The target was an HPt domain-containing protein from Flammeovirga, possibly a single domain of it.

Target sequence: MLTDVDFDGLYDIADGDEEFLFSILLVIEKNLKEYPSEMTALLNNNAILEFGKKAHKLKSSTAYLGHQELEELLIFMEDALNHEKTELEEKLKQLTMLSEAVLVNIHKKIEELS

Starting nanobody (VHH), numbered sequentially along the chain: EVQLVESGGGLVQPGGSLTLSCAASGFTDGIILMAWYRQAPGKKRELVAGIHVYGYTRYMDSVKGRFTISRDNAKNSVYLQMNSLRAEDTAVYYCATLDPYTTISSVDESYLWGQGTLVTVSS

Folding the sequences together gives this model.
Amino acid sequence: MLTDVDFDGLYDIADGDEEFLFSILLVIEKNLKEYPSEMTALLNNNAILEFGKKAHKLKSSTAYLGHQELEELLIFMEDALNHEKTELEEKLKQLTMLSEAVLVNIHKKIEELS
Amino acid sequence: EVQLVESGGGLVQPGGSLTLSCAASGFTDGIILMAWYRQAPGKKRELVAGIHVYGYTRYMDSVKGRFTISRDNAKNSVYLQMNSLRAEDTAVYYCATLDPYTTISSVDESYLWGQGTLVTVSS
Repeated sequence: MLTDVDFDGLYDIADGDEEFLFSILLVIEKNLKEYPSEMTALLNNNAILEFGKKAHKLKSSTAYLGHQELEELLIFMEDALNHEKTELEEKLKQLTMLSEAVLVNIHKKIEELS
Repeated sequence: EVQLVESGGGLVQPGGSLTLSCAASGFTDGIILMAWYRQAPGKKRELVAGIHVYGYTRYMDSVKGRFTISRDNAKNSVYLQMNSLRAEDTAVYYCATLDPYTTISSVDESYLWGQGTLVTVSS
């Protein structure tokens, strides 16, 4: 589960453009590194609408990774207005752990393309 | 609003030089990639050169040693110095960018594209 990243979707949308593929991996890397902390700050400040918007953005940038667990977390969190803060806090802990694991696979792919 | 404005195209003799410029405006965060693509009539759009936020550069093989990409992060601008121009370099050159908030999909839909600037290399 934690290592279930499928890059075929990204290769398909890049359609042979290796610079584009490399660049979208850098975007995904940046967002996975930064969004969990940003979302934590939003939740702590009760900015629930902005929290949901941030989850939506991360979902959009990671959509082609073929990672069902990550996608399910982000779908839940983007619908933040319909969930309790304690539920969102628990999902955010899961997101942080999963983002770190997915980042290992992203970093390996970036190195392969370098 | 986010915009890319290219300039510097024109007619030049083989062996000549041109500098293309692309200025990006309306971005709230740093830009991950700035690149030049080109498209000759009847051909697929192709990467010419790219420069990433980490300083990594890439060139298509046919332009290596002749073209140099550089960027000015303070101005969100990218430059393409084109030397030793050949007839095969004739194309419309497009500036392209990918920012950290871009919804990722196809190449054409993920990049923000400039309007293009024509470079003609002819005797």

All structures and binding changes were computed by modelling each variant's interface, and none was measured.

Round 1 introduced R58K, L98F and D99R into the starting binder, the initial baseline. In CDR2, R58 formed salt bridges with target E18 and E19. In CDR3, L98 packed against target F20, S23, I24 and V27, while D99 grazed V27. Following these mutations, the binder was predicted to bind more weakly, and the baseline was kept. No reliable pose emerged. Phenylalanine may have crowded a site that fitted leucine, but its effect could not be separated from the other two.

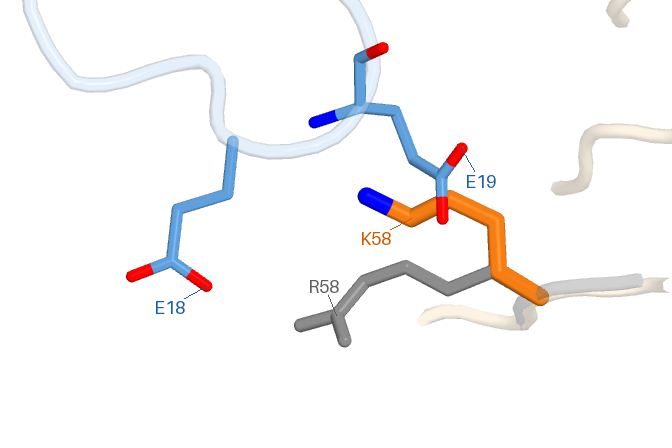
R58K overlaid on the earlier pose near target E18 and E19, with the old side chain gray, the new one orange and target residues blue. In every panel, a dashed line is a polar contact in that particular model; some don't hold up in repeat predictions, and the text doesn't count them.

Round 2 made the CDR3 mutation V107R, replacing a valine that lay against target A14 and F20. Predicted target engagement improved greatly, and the variant became the baseline. R107 packed against target D17 and F20 and formed a salt bridge with D17. Arginine probably suited this site because its aliphatic stem could cover the aromatic ring while its charged tip reached the acid. Elsewhere, binder D29 and I32 gained contact with target K30, D29 approached the like-charged target E34, and binder H52 lost its packing against target S23.

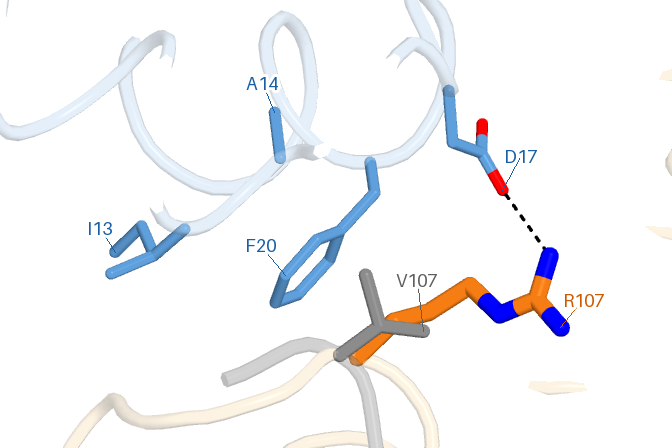
V107R with target I13, A14, D17 and F20.

Round 3 combined I32E and R58H. In CDR1, I32 contacted target L26 and K30, while R58 paired with target E18 and E19 and hydrogen-bonded to the backbone of target L113. Under these mutations, modelled binding was worse, and neither was retained. E32 touched only L26. H58 packed against and hydrogen-bonded to E19, but the salt bridges and backbone bond were gone. A shorter, mostly neutral histidine was probably a poor substitute beside two acids, although I32E may also have contributed.

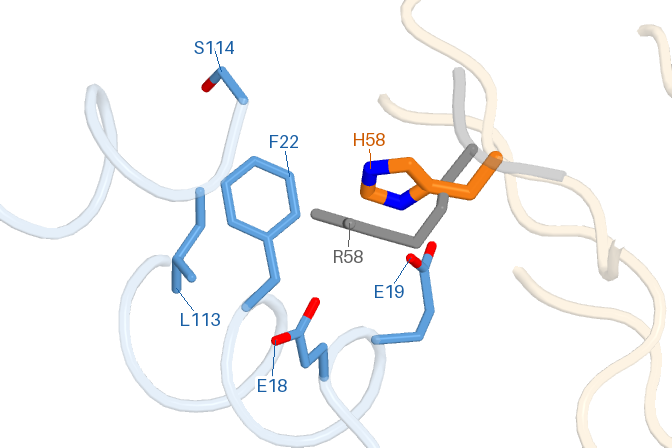
R58H with target E18, E19, F22, L113 and S114.

Round 4 paired H52S in CDR2 with P100S in CDR3. H52 rested on target F22 and L26, and P100 contacted target K30 while its backbone hydrogen-bonded to target N31. When the pair was introduced, predicted binding declined sharply, and the baseline stood. S52 only brushed L26, and S100 kept the K30 contact without the hydrogen bond. Binder D29 and L33 also lost packing against target K30 and S23, respectively. Proline may have held CDR3 in a favorable shape, but neither mutation was tested alone.

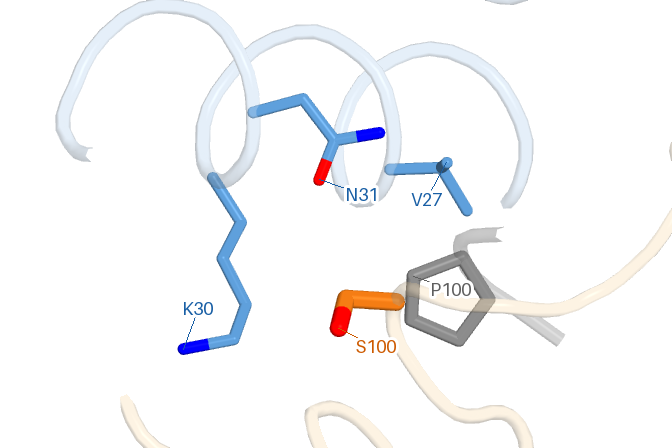
P100S with target V27, K30 and N31.

Round 5 tested Y111S, at a CDR3 tyrosine that leaned on target F20. Against the target, this form was predicted to perform far worse than the baseline, and it was dropped. The binder could not be placed with confidence. The loss suggested that a large ring was needed here to cover F20, support the loop, or both.

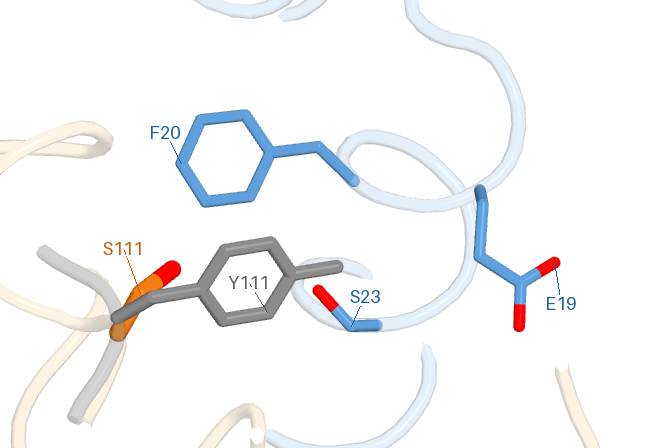
Y111S overlaid on the earlier pose, with target E19, F20 and S23.

Round 6 introduced I32D and I104Q. I32 touched target L26 and K30, and I104 in CDR3 touched target I24. Following these mutations, the binder was expected to bind much more weakly, and both were discarded. D32 formed a salt bridge with K30 but left L26, while Q104 only skimmed target I13 and Y64. The pose shifted, with binder D29 now pairing with target K57 and binder V53 meeting K30. The new charge pairs apparently did not make up for replacing two hydrophobic side chains with polar ones.

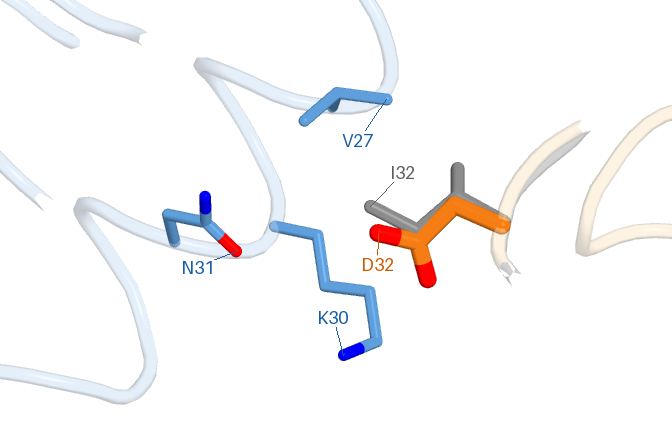
I32D with target V27, K30 and N31, with the old binder overlaid on the new pose.

Round 7 made S106G, at a CDR3 serine in marginal contact with target F20. Computed target engagement was greatly reduced relative to the baseline, which was kept. G106 made the same marginal contact, so the contacts did not explain the result. Added loop flexibility from glycine was one possibility.

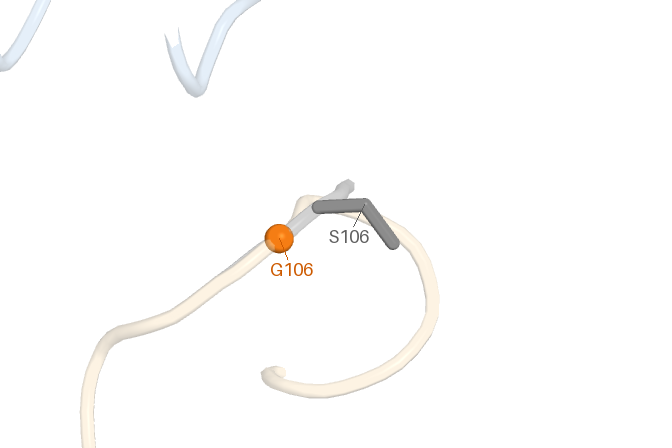
S106G, with no target residue near enough to be drawn.

Round 8 combined D29T and Y111S. In CDR1, D29 packed against and formed a salt bridge with target K30, close to target E34, while Y111 contacted target F20. Under this pair, predicted binding was far worse, and the baseline was unchanged. The pose was too uncertain to interpret. Y111S alone had been similarly damaging, so the round revealed little about D29T.

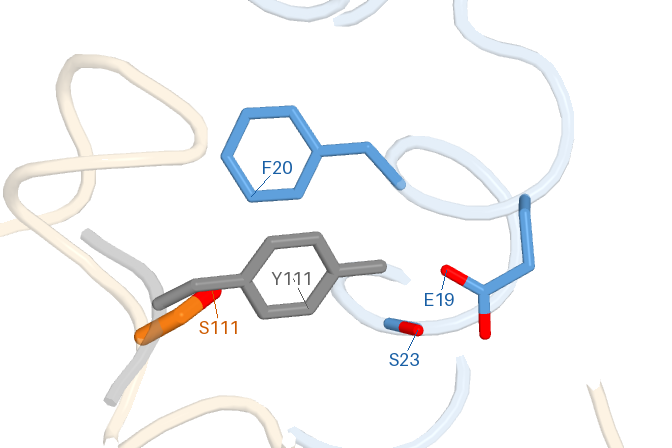
Y111S with target E19, F20 and S23.

Round 9 brought together D29Y, H52N and R107Y. D29 paired with target K30, H52 lay on target F22 and L26, and R107 engaged target D17 and F20. When these entered the baseline, modelled binding declined steeply, and none was kept. No dependable complex was obtained. The tyrosines could not have preserved the salt bridges to K30 and D17, a plausible cost, though no single mutation could be blamed.

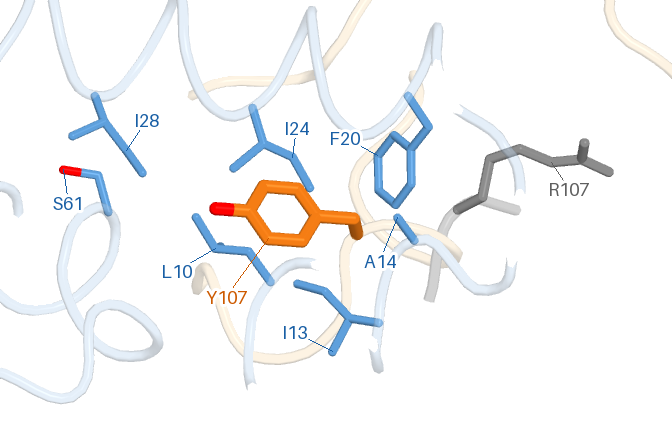
R107Y overlaid on the earlier pose, with target residues including I13, A14, F20 and I24.

Round 10 tested I32V, at the isoleucine contacting target L26 and K30. This form was predicted to perform on a par with the baseline and was not adopted. V32 retained L26 but no longer packed against K30, and binder D29 was no longer close to target E34. Valine, still branched and hydrophobic, apparently preserved enough of the packing.

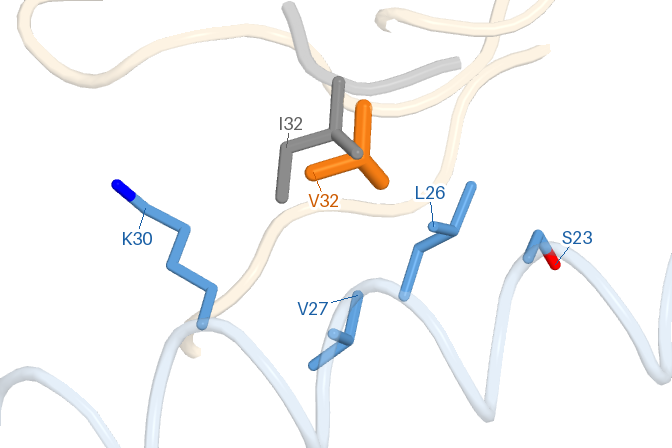
I32V with target S23, L26, V27 and K30.

Round 11 introduced D29Y, G50H and Y111W. D29 formed its salt bridge with target K30, G50 in CDR2 scarcely reached target E19, and Y111 rested on target F20. Following these mutations, predicted binding was much weaker, and the baseline stayed. The modelling did not settle on a pose. All three replacements were larger, so crowding was possible, as was a cost from removing the salt bridge.

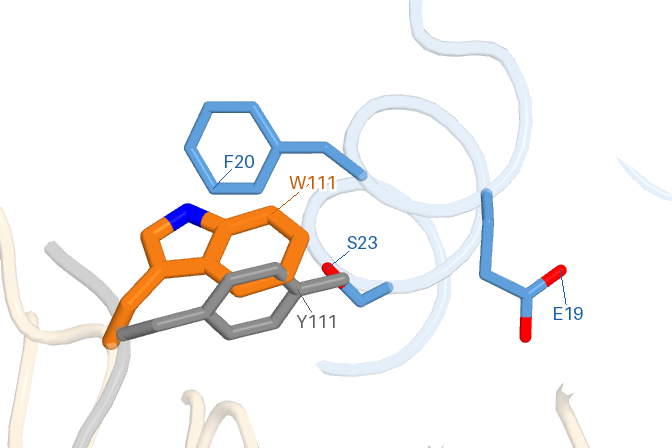
Y111W overlaid on the earlier pose, with target E19, F20 and S23.

Round 12 made Y101S in CDR3, where the tyrosine lightly touched target Y35, K54 and K57. Predicted target engagement was comparable to the baseline, which was retained. S101 made only a glancing contact with K57. Unlike binder Y111, this tyrosine seemed to contribute little through its ring.

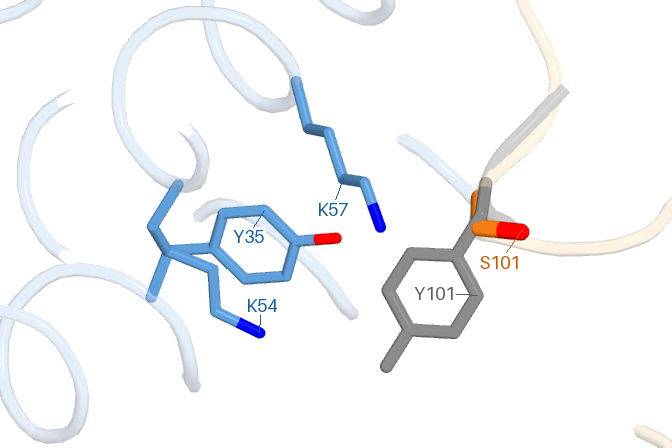
Y101S with target Y35, K54 and K57.

Round 13 combined L33H, R58K and P100L. In CDR1, L33 contacted target E19, S23 and L26. R58 engaged target E18, E19 and L113, and P100 met target K30 and N31. Under these mutations, computed binding was far worse, and all were rejected. No trustworthy pose was available. Binder positions 58 and 100 had both been changed in earlier unfavorable variants, consistent with a preference for arginine and proline, although histidine at 33 may also have fitted poorly.

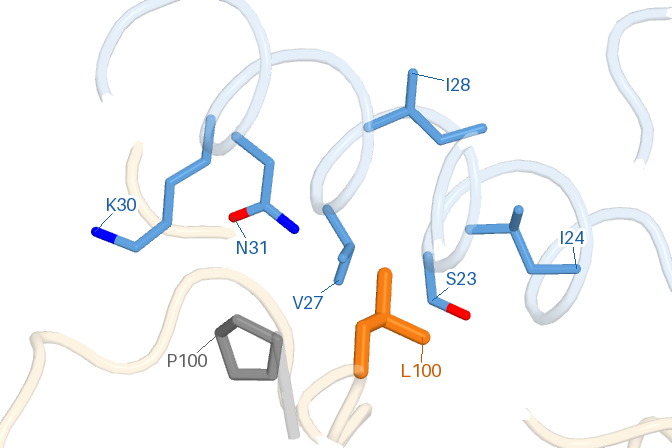
P100L overlaid on the earlier pose, with target residues including V27, K30 and N31.

Round 14 introduced I32V, T103Y and S106I. I32 contacted target L26 and K30, T103 in CDR3 had no consistent target partner, and S106 grazed target F20. When the three were added, predicted binding fell markedly, and the baseline was kept. The binder's placement was uncertain. Because I32V alone had been tolerated, the CDR3 mutations were the likelier cause, perhaps through a change in loop shape.

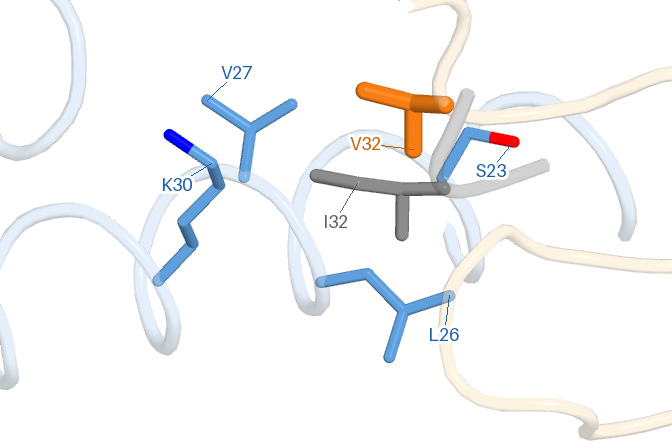
I32V with target S23, L26, V27 and K30.

Round 15 tested Y111N, replacing the ring that lay against target F20. The asparagine form was predicted to perform far worse than the baseline and was set aside. Its contacts could not be assigned reliably. As with serine, a small polar side chain appeared unable to stand in for the broad aromatic surface.

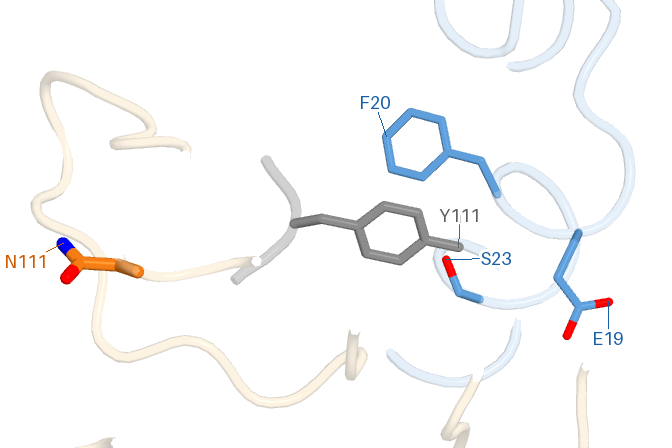
Y111N overlaid on the earlier pose, with target E19, F20 and S23.

Round 16 combined H52S, Y101S and I104F. H52 contacted target F22 and L26, Y101 brushed target Y35, K54 and K57, and I104 packed against target I24. Following these mutations, the binder was predicted to bind more strongly, and all three entered the baseline. The serines made only faint contacts, whereas F104 reached target I24, V27, I28, S61 and Y64. Fuller coverage of this largely hydrophobic patch was the likeliest explanation, although I104F was not tested alone. The result also pointed toward P100S, rather than H52S, as the main liability in round 4.

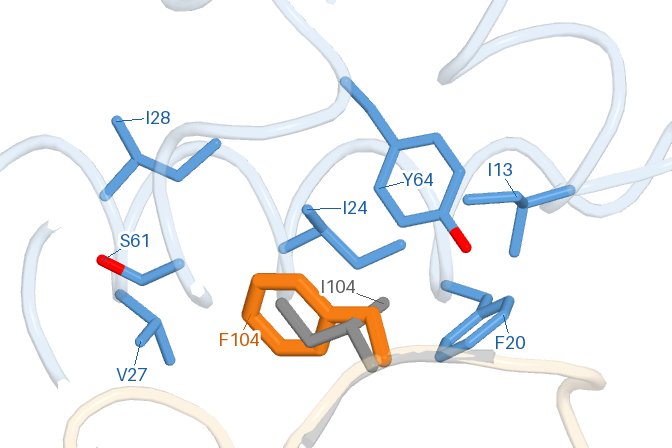
I104F with target I13, F20, I24, V27, I28, S61 and Y64.

Round 17 made D29E, at the aspartate that formed a salt bridge with target K30 near target E34. Modelled target engagement was comparable to the baseline, so D29 was kept. Binder E29 reproduced both the salt bridge and the approach to a like charge, suggesting that the extra length did little to change their balance.

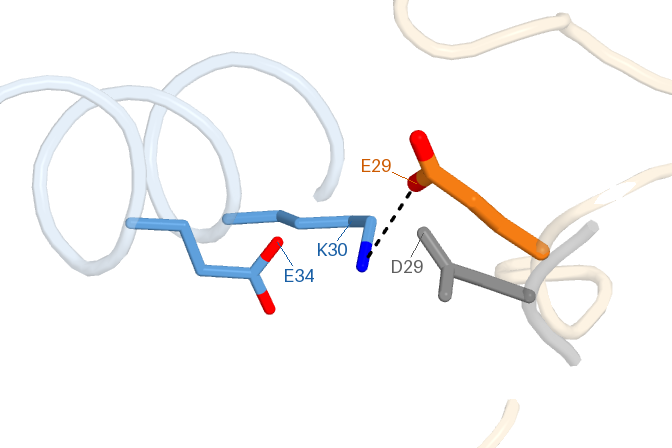
D29E with target K30 and E34.

Round 18 paired I32V with Y111F. I32 now contacted target L26, V27 and K30, and Y111 still lay on target F20. Under this pair, predicted binding was essentially unaffected, and the baseline remained. V32 kept L26 and K30, while F111 packed against target F20 and S23. Together with the serine and asparagine variants, this suggested that the ring at position 111 mattered more than its hydroxyl.

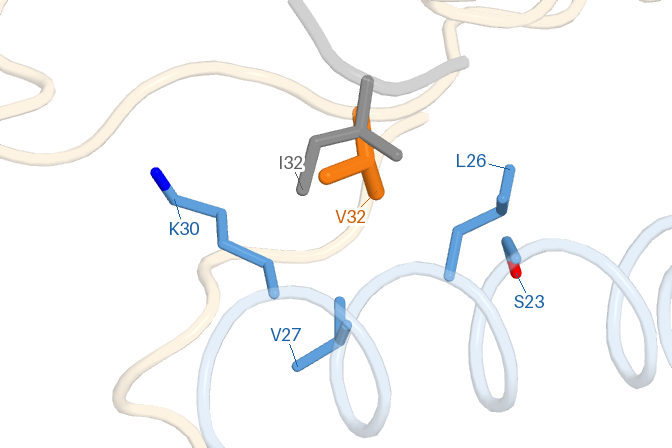
I32V with target S23, L26, V27 and K30.

Round 19 combined I32V and L33S. I32 touched target L26, V27 and K30, and L33 touched target E19, F22, S23 and L26. When these were introduced, predicted binding improved, and the variant became the baseline. V32 retained the isoleucine's partners, S33 exchanged the leucine's packing for a hydrogen bond to target S23, and binder S52 gained packing against target F22. The small polar residue may have suited S23 and let its neighbors settle closer. Since I32V had made little difference earlier, L33S was the likelier contributor, but it was not isolated.

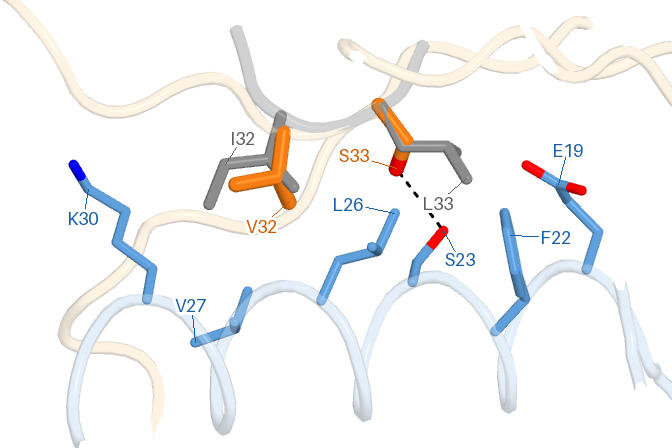
I32V and L33S with target E19, F22, S23, L26, V27 and K30.

The round 19 variant was the best overall, carrying I32V, L33S, H52S, Y101S, I104F and V107R. It was predicted to bind far better than the starting nanobody, and its interface was modelled with confidence.

Final sequence: EVQLVESGGGLVQPGGSLTLSCAASGFTDGIVSMAWYRQAPGKKRELVAGISVYGYTRYMDSVKGRFTISRDNAKNSVYLQMNSLRAEDTAVYYCATLDPSTTFSSRDESYLWGQGTLVTVSS

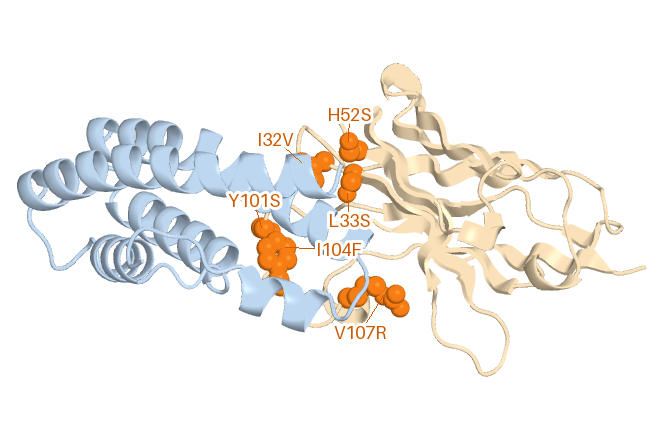
The whole final complex, with the target pale blue, the binder pale orange and side chains that differ from the start as orange spheres.

Overall, the predictions favored a binder that covered the target's hydrophobic helical surface and paired with the acids beside it. Binder L98, an aromatic F104 and tyrosine or phenylalanine at 111 together covered target F20, I24, V27 and I28, while valine or isoleucine at binder position 32 met target L26. Arginine was favored at binder position 107, opposite target D17, and apparently at 58, opposite target E18 and E19, although 58 was changed only in combinations. Binder S33 and the P100 backbone supplied hydrogen bonds to target S23 and N31, respectively. Binder Y37 and Y54 likewise hydrogen-bonded to target D17 and E29, but were never varied.

The predictions tolerated either acid at binder position 29, serine at 101 and, alongside F104, serine at 52. They disfavored small polar residues at 111 and glycine at 106, as well as combinations that replaced R58, P100 or R107, put an acid at 32 or made 104 polar. The sensitivity of S106 also argued for caution with CDR3 residues that hardly touched the target, since they may have shaped the loop that carried much of the interface.